Mutating a helical minibinder against 6-carboxy-5,6,7,8-tetrahydropterin synthase

The starting design was a 68-residue minibinder that laid two helices against its target, 6-carboxy-5,6,7,8-tetrahydropterin synthase from Liquorilactobacillus. All structures and binding changes described here were computed, not measured.

Target sequence: MANLVFSYRIKSFFNASHAIRWDSGIGQRHSHTWEVNCEFRSQQGQTVVFKDLEDKLNNIFQKFSGSFLNQLEYFQEINPTVENVAVWLYKLVTPAVETLKVRLIRLEVAESPTRSYCISVVD

Starting binder sequence: SDLSPEEYEQAKKELNWYIYHSKNLALQIVDKLKANGGSAEGDPELQQMMALNEEYFDKIFEYWQQMQ

The binder's first helix ran past target residues Gln62, Ser65 and Gly66 and across the strand bearing Phe13 to Asn15. Its second helix presented Glu54 and Asp58 to the target's Arg29, while binder residues Phe57, Ile60, Phe61 and Trp64 covered a surface that included the target's Ile26 and Phe68. Each step mutated the incumbent, the best design so far.

Step 1 combined p.Val30Asn and p.Asn53Gln. Val30 had rested on the target's Phe13 and Phe14, and Asn53 had hydrogen-bonded to its Asn15. The prediction was an improvement on the incumbent, and both mutations were kept. Asn30 hydrogen-bonded to target Asn15 and Ser65, Gln53 only grazed the surface, and the binder's Lys23 gained bonds to target Lys63 and Ser67, although some first-helix packing was lost. The new polar contacts may have outweighed that loss, but neither mutation was tested alone.

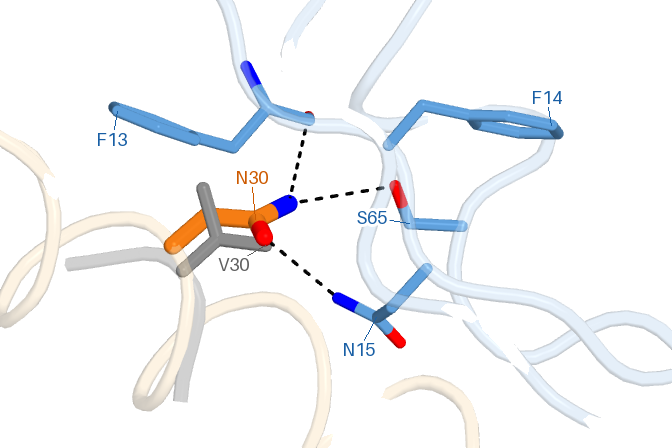
The p.Val30Asn site, with the old side chain in gray, the new one in orange, and target residues Phe13, Phe14, Asn15 and Ser65 in blue. These views use one predicted model apiece and draw its polar contacts as dashes; the discussion ignores those that don't recur across predictions.

Step 2, p.Glu54Arg, replaced a salt bridge partner of target Arg29 that also hydrogen-bonded to target Ser31. The variant showed poorer predicted binding and was dropped. Arg54 found no lasting contact, probably because one positive charge now faced another.

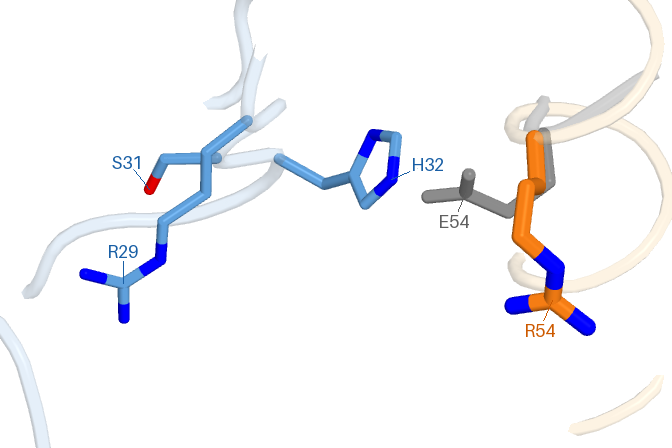
The p.Glu54Arg site with target Arg29, Ser31 and His32.

Step 3, p.Phe57Trp, enlarged a ring lying against target Ala16, Ser17, Arg29, Ser31 and Gly66. In the model it appeared to impair binding, and the incumbent stood. Trp57 retained those neighbors, reached target Asn15, and hydrogen-bonded to target Ser17 and the Gly66 backbone, so the contacts did not explain the decline.

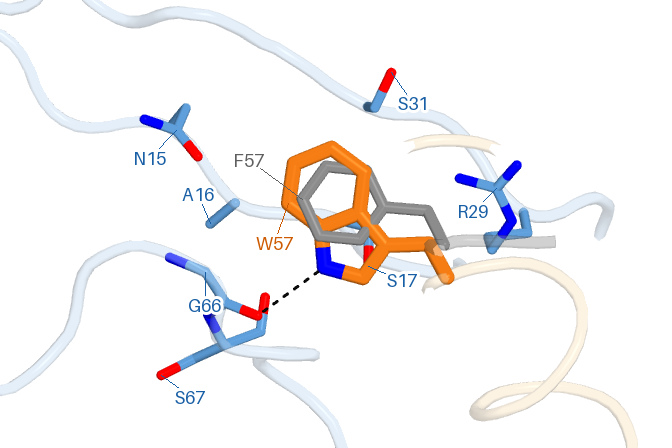
The p.Phe57Trp site with target Asn15, Ser17, Arg29 and Gly66.

Step 4 paired p.Leu33Asn with p.Phe57Tyr, altering a leucine that touched target Phe13 and the same ring beside target Arg29. The computed result was a large regression, and the pair was discarded. The variant could not be placed reliably on the target. Added polarity at either packing site might have been responsible.

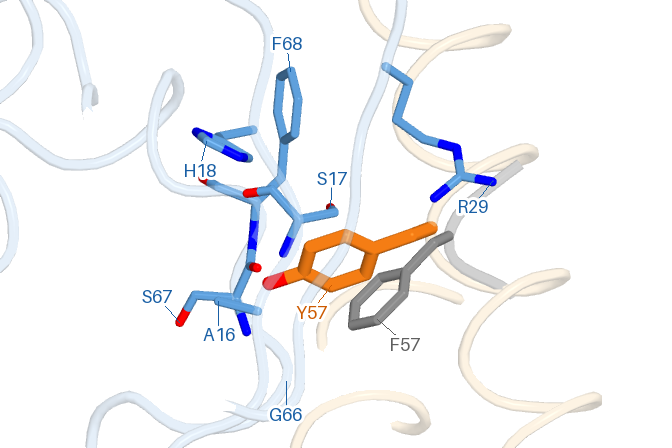
The p.Phe57Tyr mutation, overlaid on the earlier pose, with target Ser17, His18, Arg29 and Phe68.

Step 5 introduced p.Ser22Val and p.Lys23Tyr. Ser22 had hydrogen-bonded to the backbone of target Gly66, and Lys23 to target Ser67 and the Lys63 backbone. The variant showed far poorer predicted binding and was set aside. Its position was uncertain, but valine lacks serine's hydroxyl and tyrosine lacks lysine's flexible reach, so either could have loosened the hold on this segment.

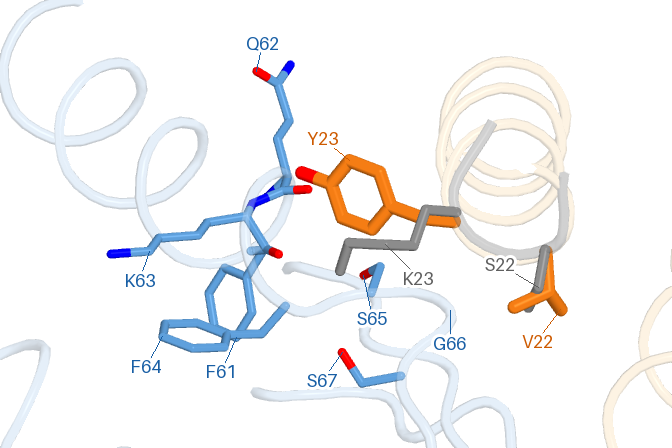
The p.Ser22Val and p.Lys23Tyr mutations, overlaid on the earlier pose, with target Phe61 through Ser67.

Step 6 made p.Ala26Leu and p.Ile29Gln. Ala26 had sat against target Ser65, whereas Ile29 only brushed target Asn15. The pair appeared to impair modelled binding severely and was not kept. No dependable arrangement emerged. Leucine may have been too bulky, though a cost from Gln29 could not be excluded.

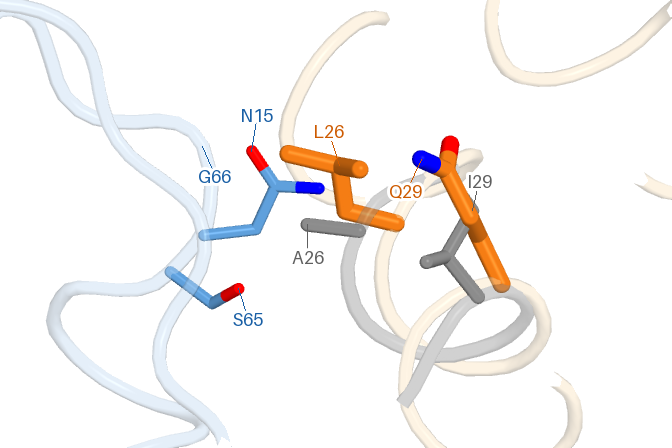
The p.Ala26Leu and p.Ile29Gln sites with target Asn15, Ser65 and Gly66.

Step 7, p.Phe57His with p.Asp58Thr, changed a ring that leaned on target Arg29 and a carboxylate that formed a salt bridge with it. The prediction fell far below the incumbent, which stayed. The new contacts were unresolved, but a smaller, more polar ring and a missing charge plausibly left that arginine poorly matched.

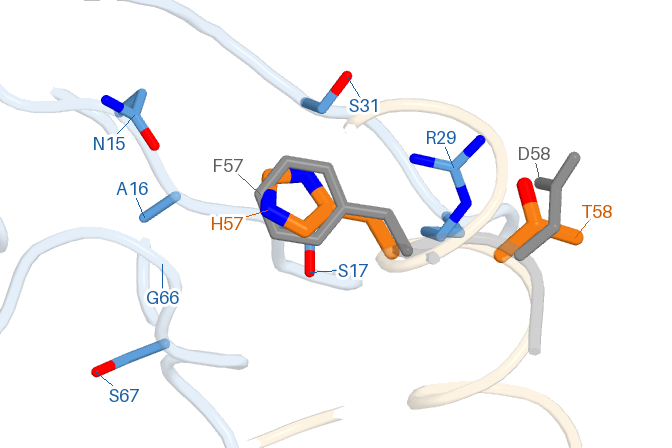
The p.Phe57His and p.Asp58Thr mutations, overlaid on the earlier pose, with target Ser17, Arg29, Ser31 and Gly66.

Step 8 combined p.Phe61Val and p.Trp64Asp. Both original rings had covered target Ile26 and Phe68, and the binder's Phe61 also met target Ala19 and Arg29. The variant showed much poorer computed binding and was rejected. It had no trustworthy placement, presumably because a short branch and a carboxylate could not bury this hydrophobic patch.

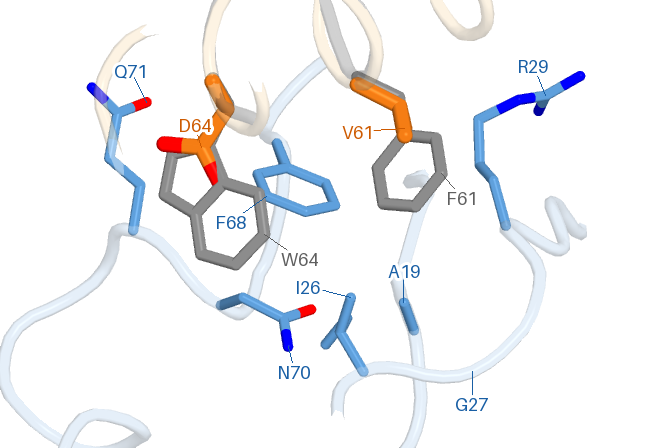
The p.Phe61Val and p.Trp64Asp mutations, overlaid on the earlier pose, with target Ala19, Ile26, Arg29 and Phe68.

Step 9, p.Ile60Met, exchanged one hydrophobic residue for another against target Phe68. It appeared to impair predicted binding greatly, so Ile60 remained. The complex was too uncertain to supply an explanation, although flexible methionine may have fitted the ring less well than branched isoleucine.

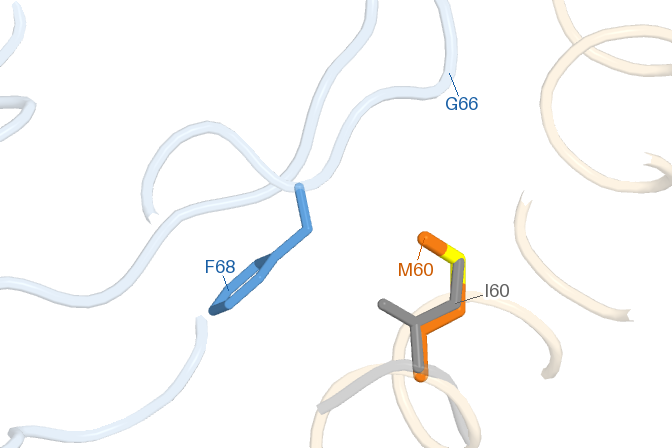
The p.Ile60Met mutation, overlaid on the earlier pose, with target Gly66 and Phe68.

Step 10 joined p.Ile29Phe, at a marginal contact with target Asn15, to p.Phe57Ile, amid target Ser17, Arg29 and Gly66. The model returned a steep regression, and neither was retained. No credible binding geometry was found. Losing the flat ring at position 57 was a likely cause, though its effect was not isolated.

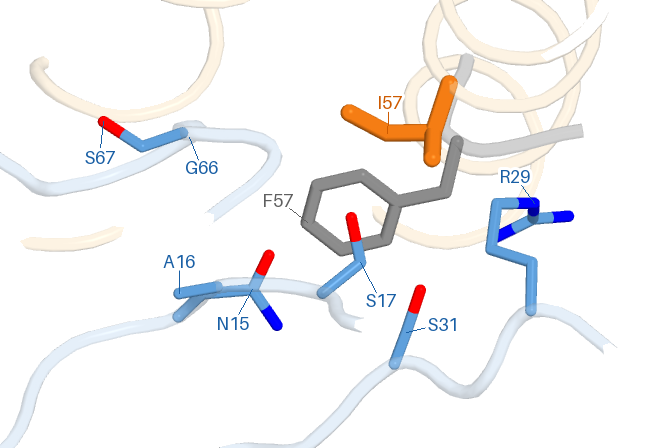
The p.Phe57Ile site with target Ala16, Ser17, Arg29 and Gly66.

Step 11 made p.Ser22Pro and p.Leu27Ile, where serine had bonded to the target's Gly66 backbone and leucine had lain against its Gln62. The variant showed far weaker predicted binding and was dropped. Its contacts could not be assigned. Proline removes the hydroxyl and tends to disrupt helices, making it the likelier culprit.

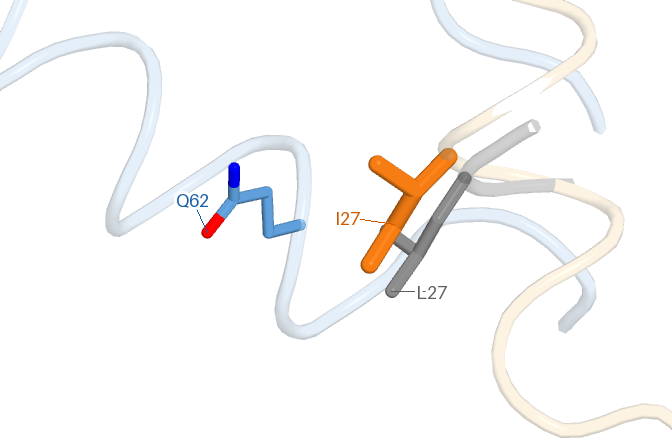
The p.Leu27Ile mutation, overlaid on the earlier pose, with target Gln62.

Step 12, p.Ala26Trp, put an indole where a methyl group had touched target Ser65. It appeared to impair computed binding sharply and was discarded. The model settled on no reliable complex. Together with the leucine variant, this suggested that there was little room at position 26.

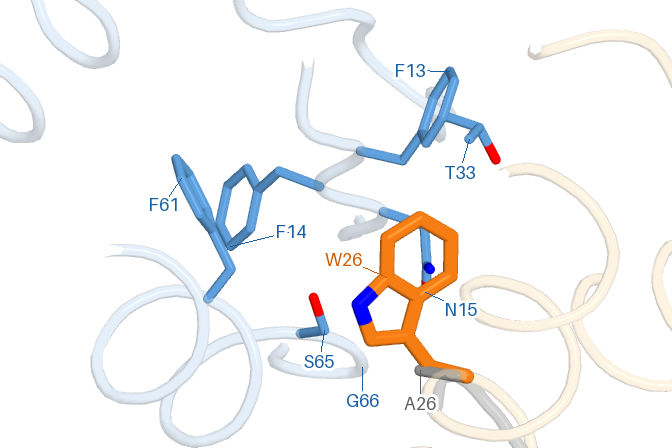
The p.Ala26Trp mutation, overlaid on the earlier pose, with target Phe14, Asn15, Ser65 and Gly66.

Step 13, p.Glu54Lys, returned to the glutamate that engaged target Arg29 and Ser31. The prediction was a large regression, and Glu54 stayed. The lysine variant could not be positioned with confidence. As with arginine, charge repulsion and the lost salt bridge offered the simplest explanation.

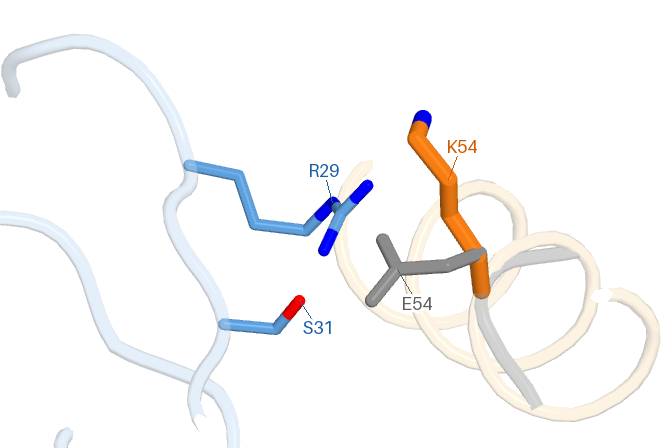
The p.Glu54Lys mutation, overlaid on the earlier pose, with target Arg29 and Ser31.

Step 14, p.Ala26Gly, removed the methyl group resting on target Ser65. The variant showed better predicted binding and became the incumbent. The Gly26 backbone hydrogen-bonded to that serine, and binder Leu33 regained its contact with target Thr33. Meanwhile the binder's Lys23 and Asn30 lost their bonds to target Ser67 and Asn15, respectively, and its Lys34 left target Phe13. Glycine usually costs a helix some stability, but here it may have allowed a closer approach.

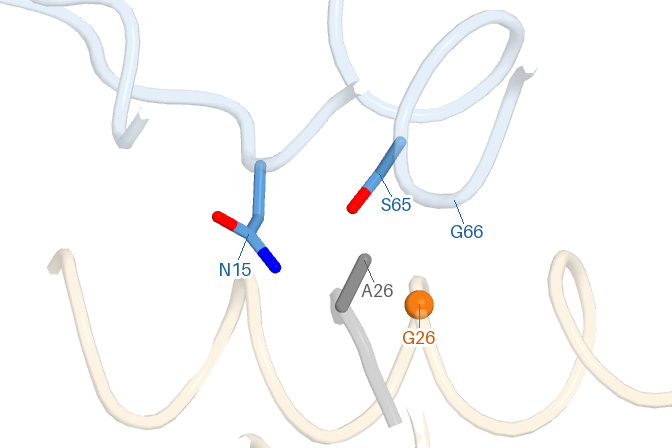
The p.Ala26Gly site with target Asn15, Ser65 and Gly66.

Step 15 combined p.Ile19Thr and p.Phe57Trp. Ile19 had touched target Gln71, and Phe57 still lay among target Ala16, Ser17, Arg29, Ser31 and Gly66. The pair appeared to improve modelled binding and was carried forward. Thr19 hydrogen-bonded to target Gln71, Trp57 bonded to target Ser17 and the backbones of Gly66 and Ser67, and binder Lys23 settled against target Phe64 and Ser67. Because the same tryptophan had lost ground in step 3, it may have needed Gly26 or Thr19, or Thr19 may have supplied the gain itself.

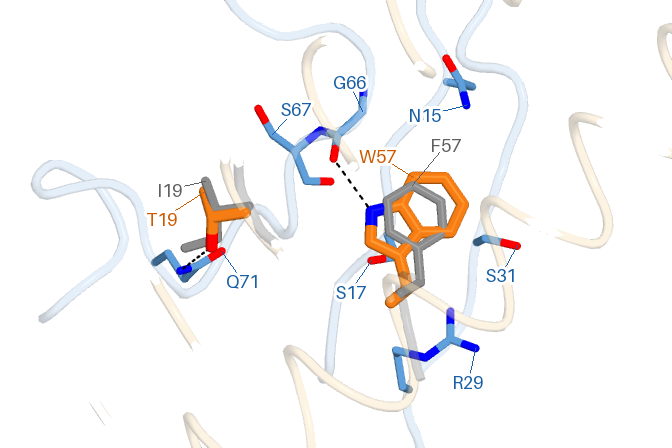
The p.Ile19Thr and p.Phe57Trp sites with target Ser17, Gly66, Ser67 and Gln71.

Step 16, p.Glu54Leu with p.Asp58Glu, altered the acidic residues paired with target Arg29. The computed outcome was a large regression, leaving the incumbent in place. No secure orientation was obtained. Leucine cannot form a salt bridge, and the longer acid at position 58 probably could not compensate.

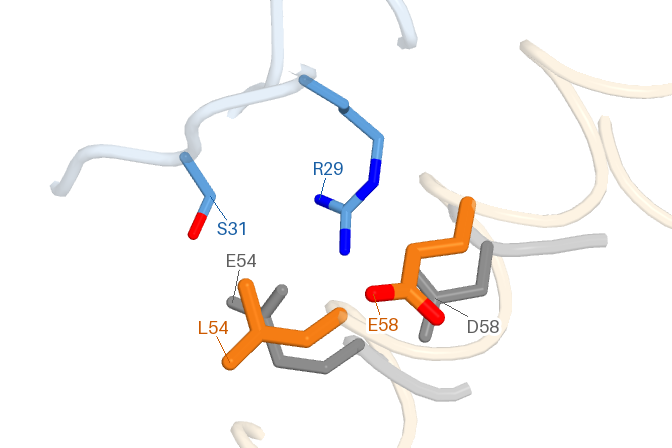
The p.Glu54Leu and p.Asp58Glu mutations, overlaid on the earlier pose, with target Arg29 and Ser31.

The best design was therefore that of step 15, carrying p.Ile19Thr, p.Ala26Gly, p.Val30Asn, p.Asn53Gln and p.Phe57Trp. Its interface was modelled with confidence, and its predicted binding was far better than that of the starting design.

Final binder sequence: SDLSPEEYEQAKKELNWYTYHSKNLGLQINDKLKANGGSAEGDPELQQMMALQEEYWDKIFEYWQQMQ

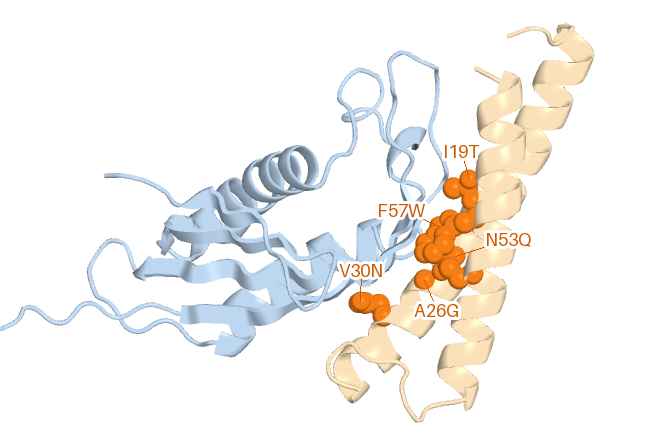
The final complex, with the target in pale blue, the binder in pale orange, and side chains that differ from the start as orange spheres.

On the binder's first helix, the predictions favored polar residues at Thr19, Ser22 and Lys23, hydrogen-bonding to the target's Gln71 and its Gly66 and Lys63 backbones. Binder Leu27 and Leu33 supplied packing against target Gln62 and Thr33. Position 26 did best with glycine, although neither it nor Asn30 nor Gln53 was a principal contact in the final complex.

On the second helix, the predictions favored acidic Glu54 and Asp58 facing target Arg29, and a large aromatic ring at position 57, with tryptophan succeeding only alongside Thr19 and Gly26. They also favored keeping the hydrophobic Ile60, Phe61 and Trp64 over the target patch formed by Ile26 and Phe68. They argued against positive charge at binder position 54, bulk at 26 and methionine at 60. On the less direct evidence of paired mutations, they also disfavored giving up the hydrogen bonds at 22 and 23 or the hydrophobic rings at 57, 61 and 64.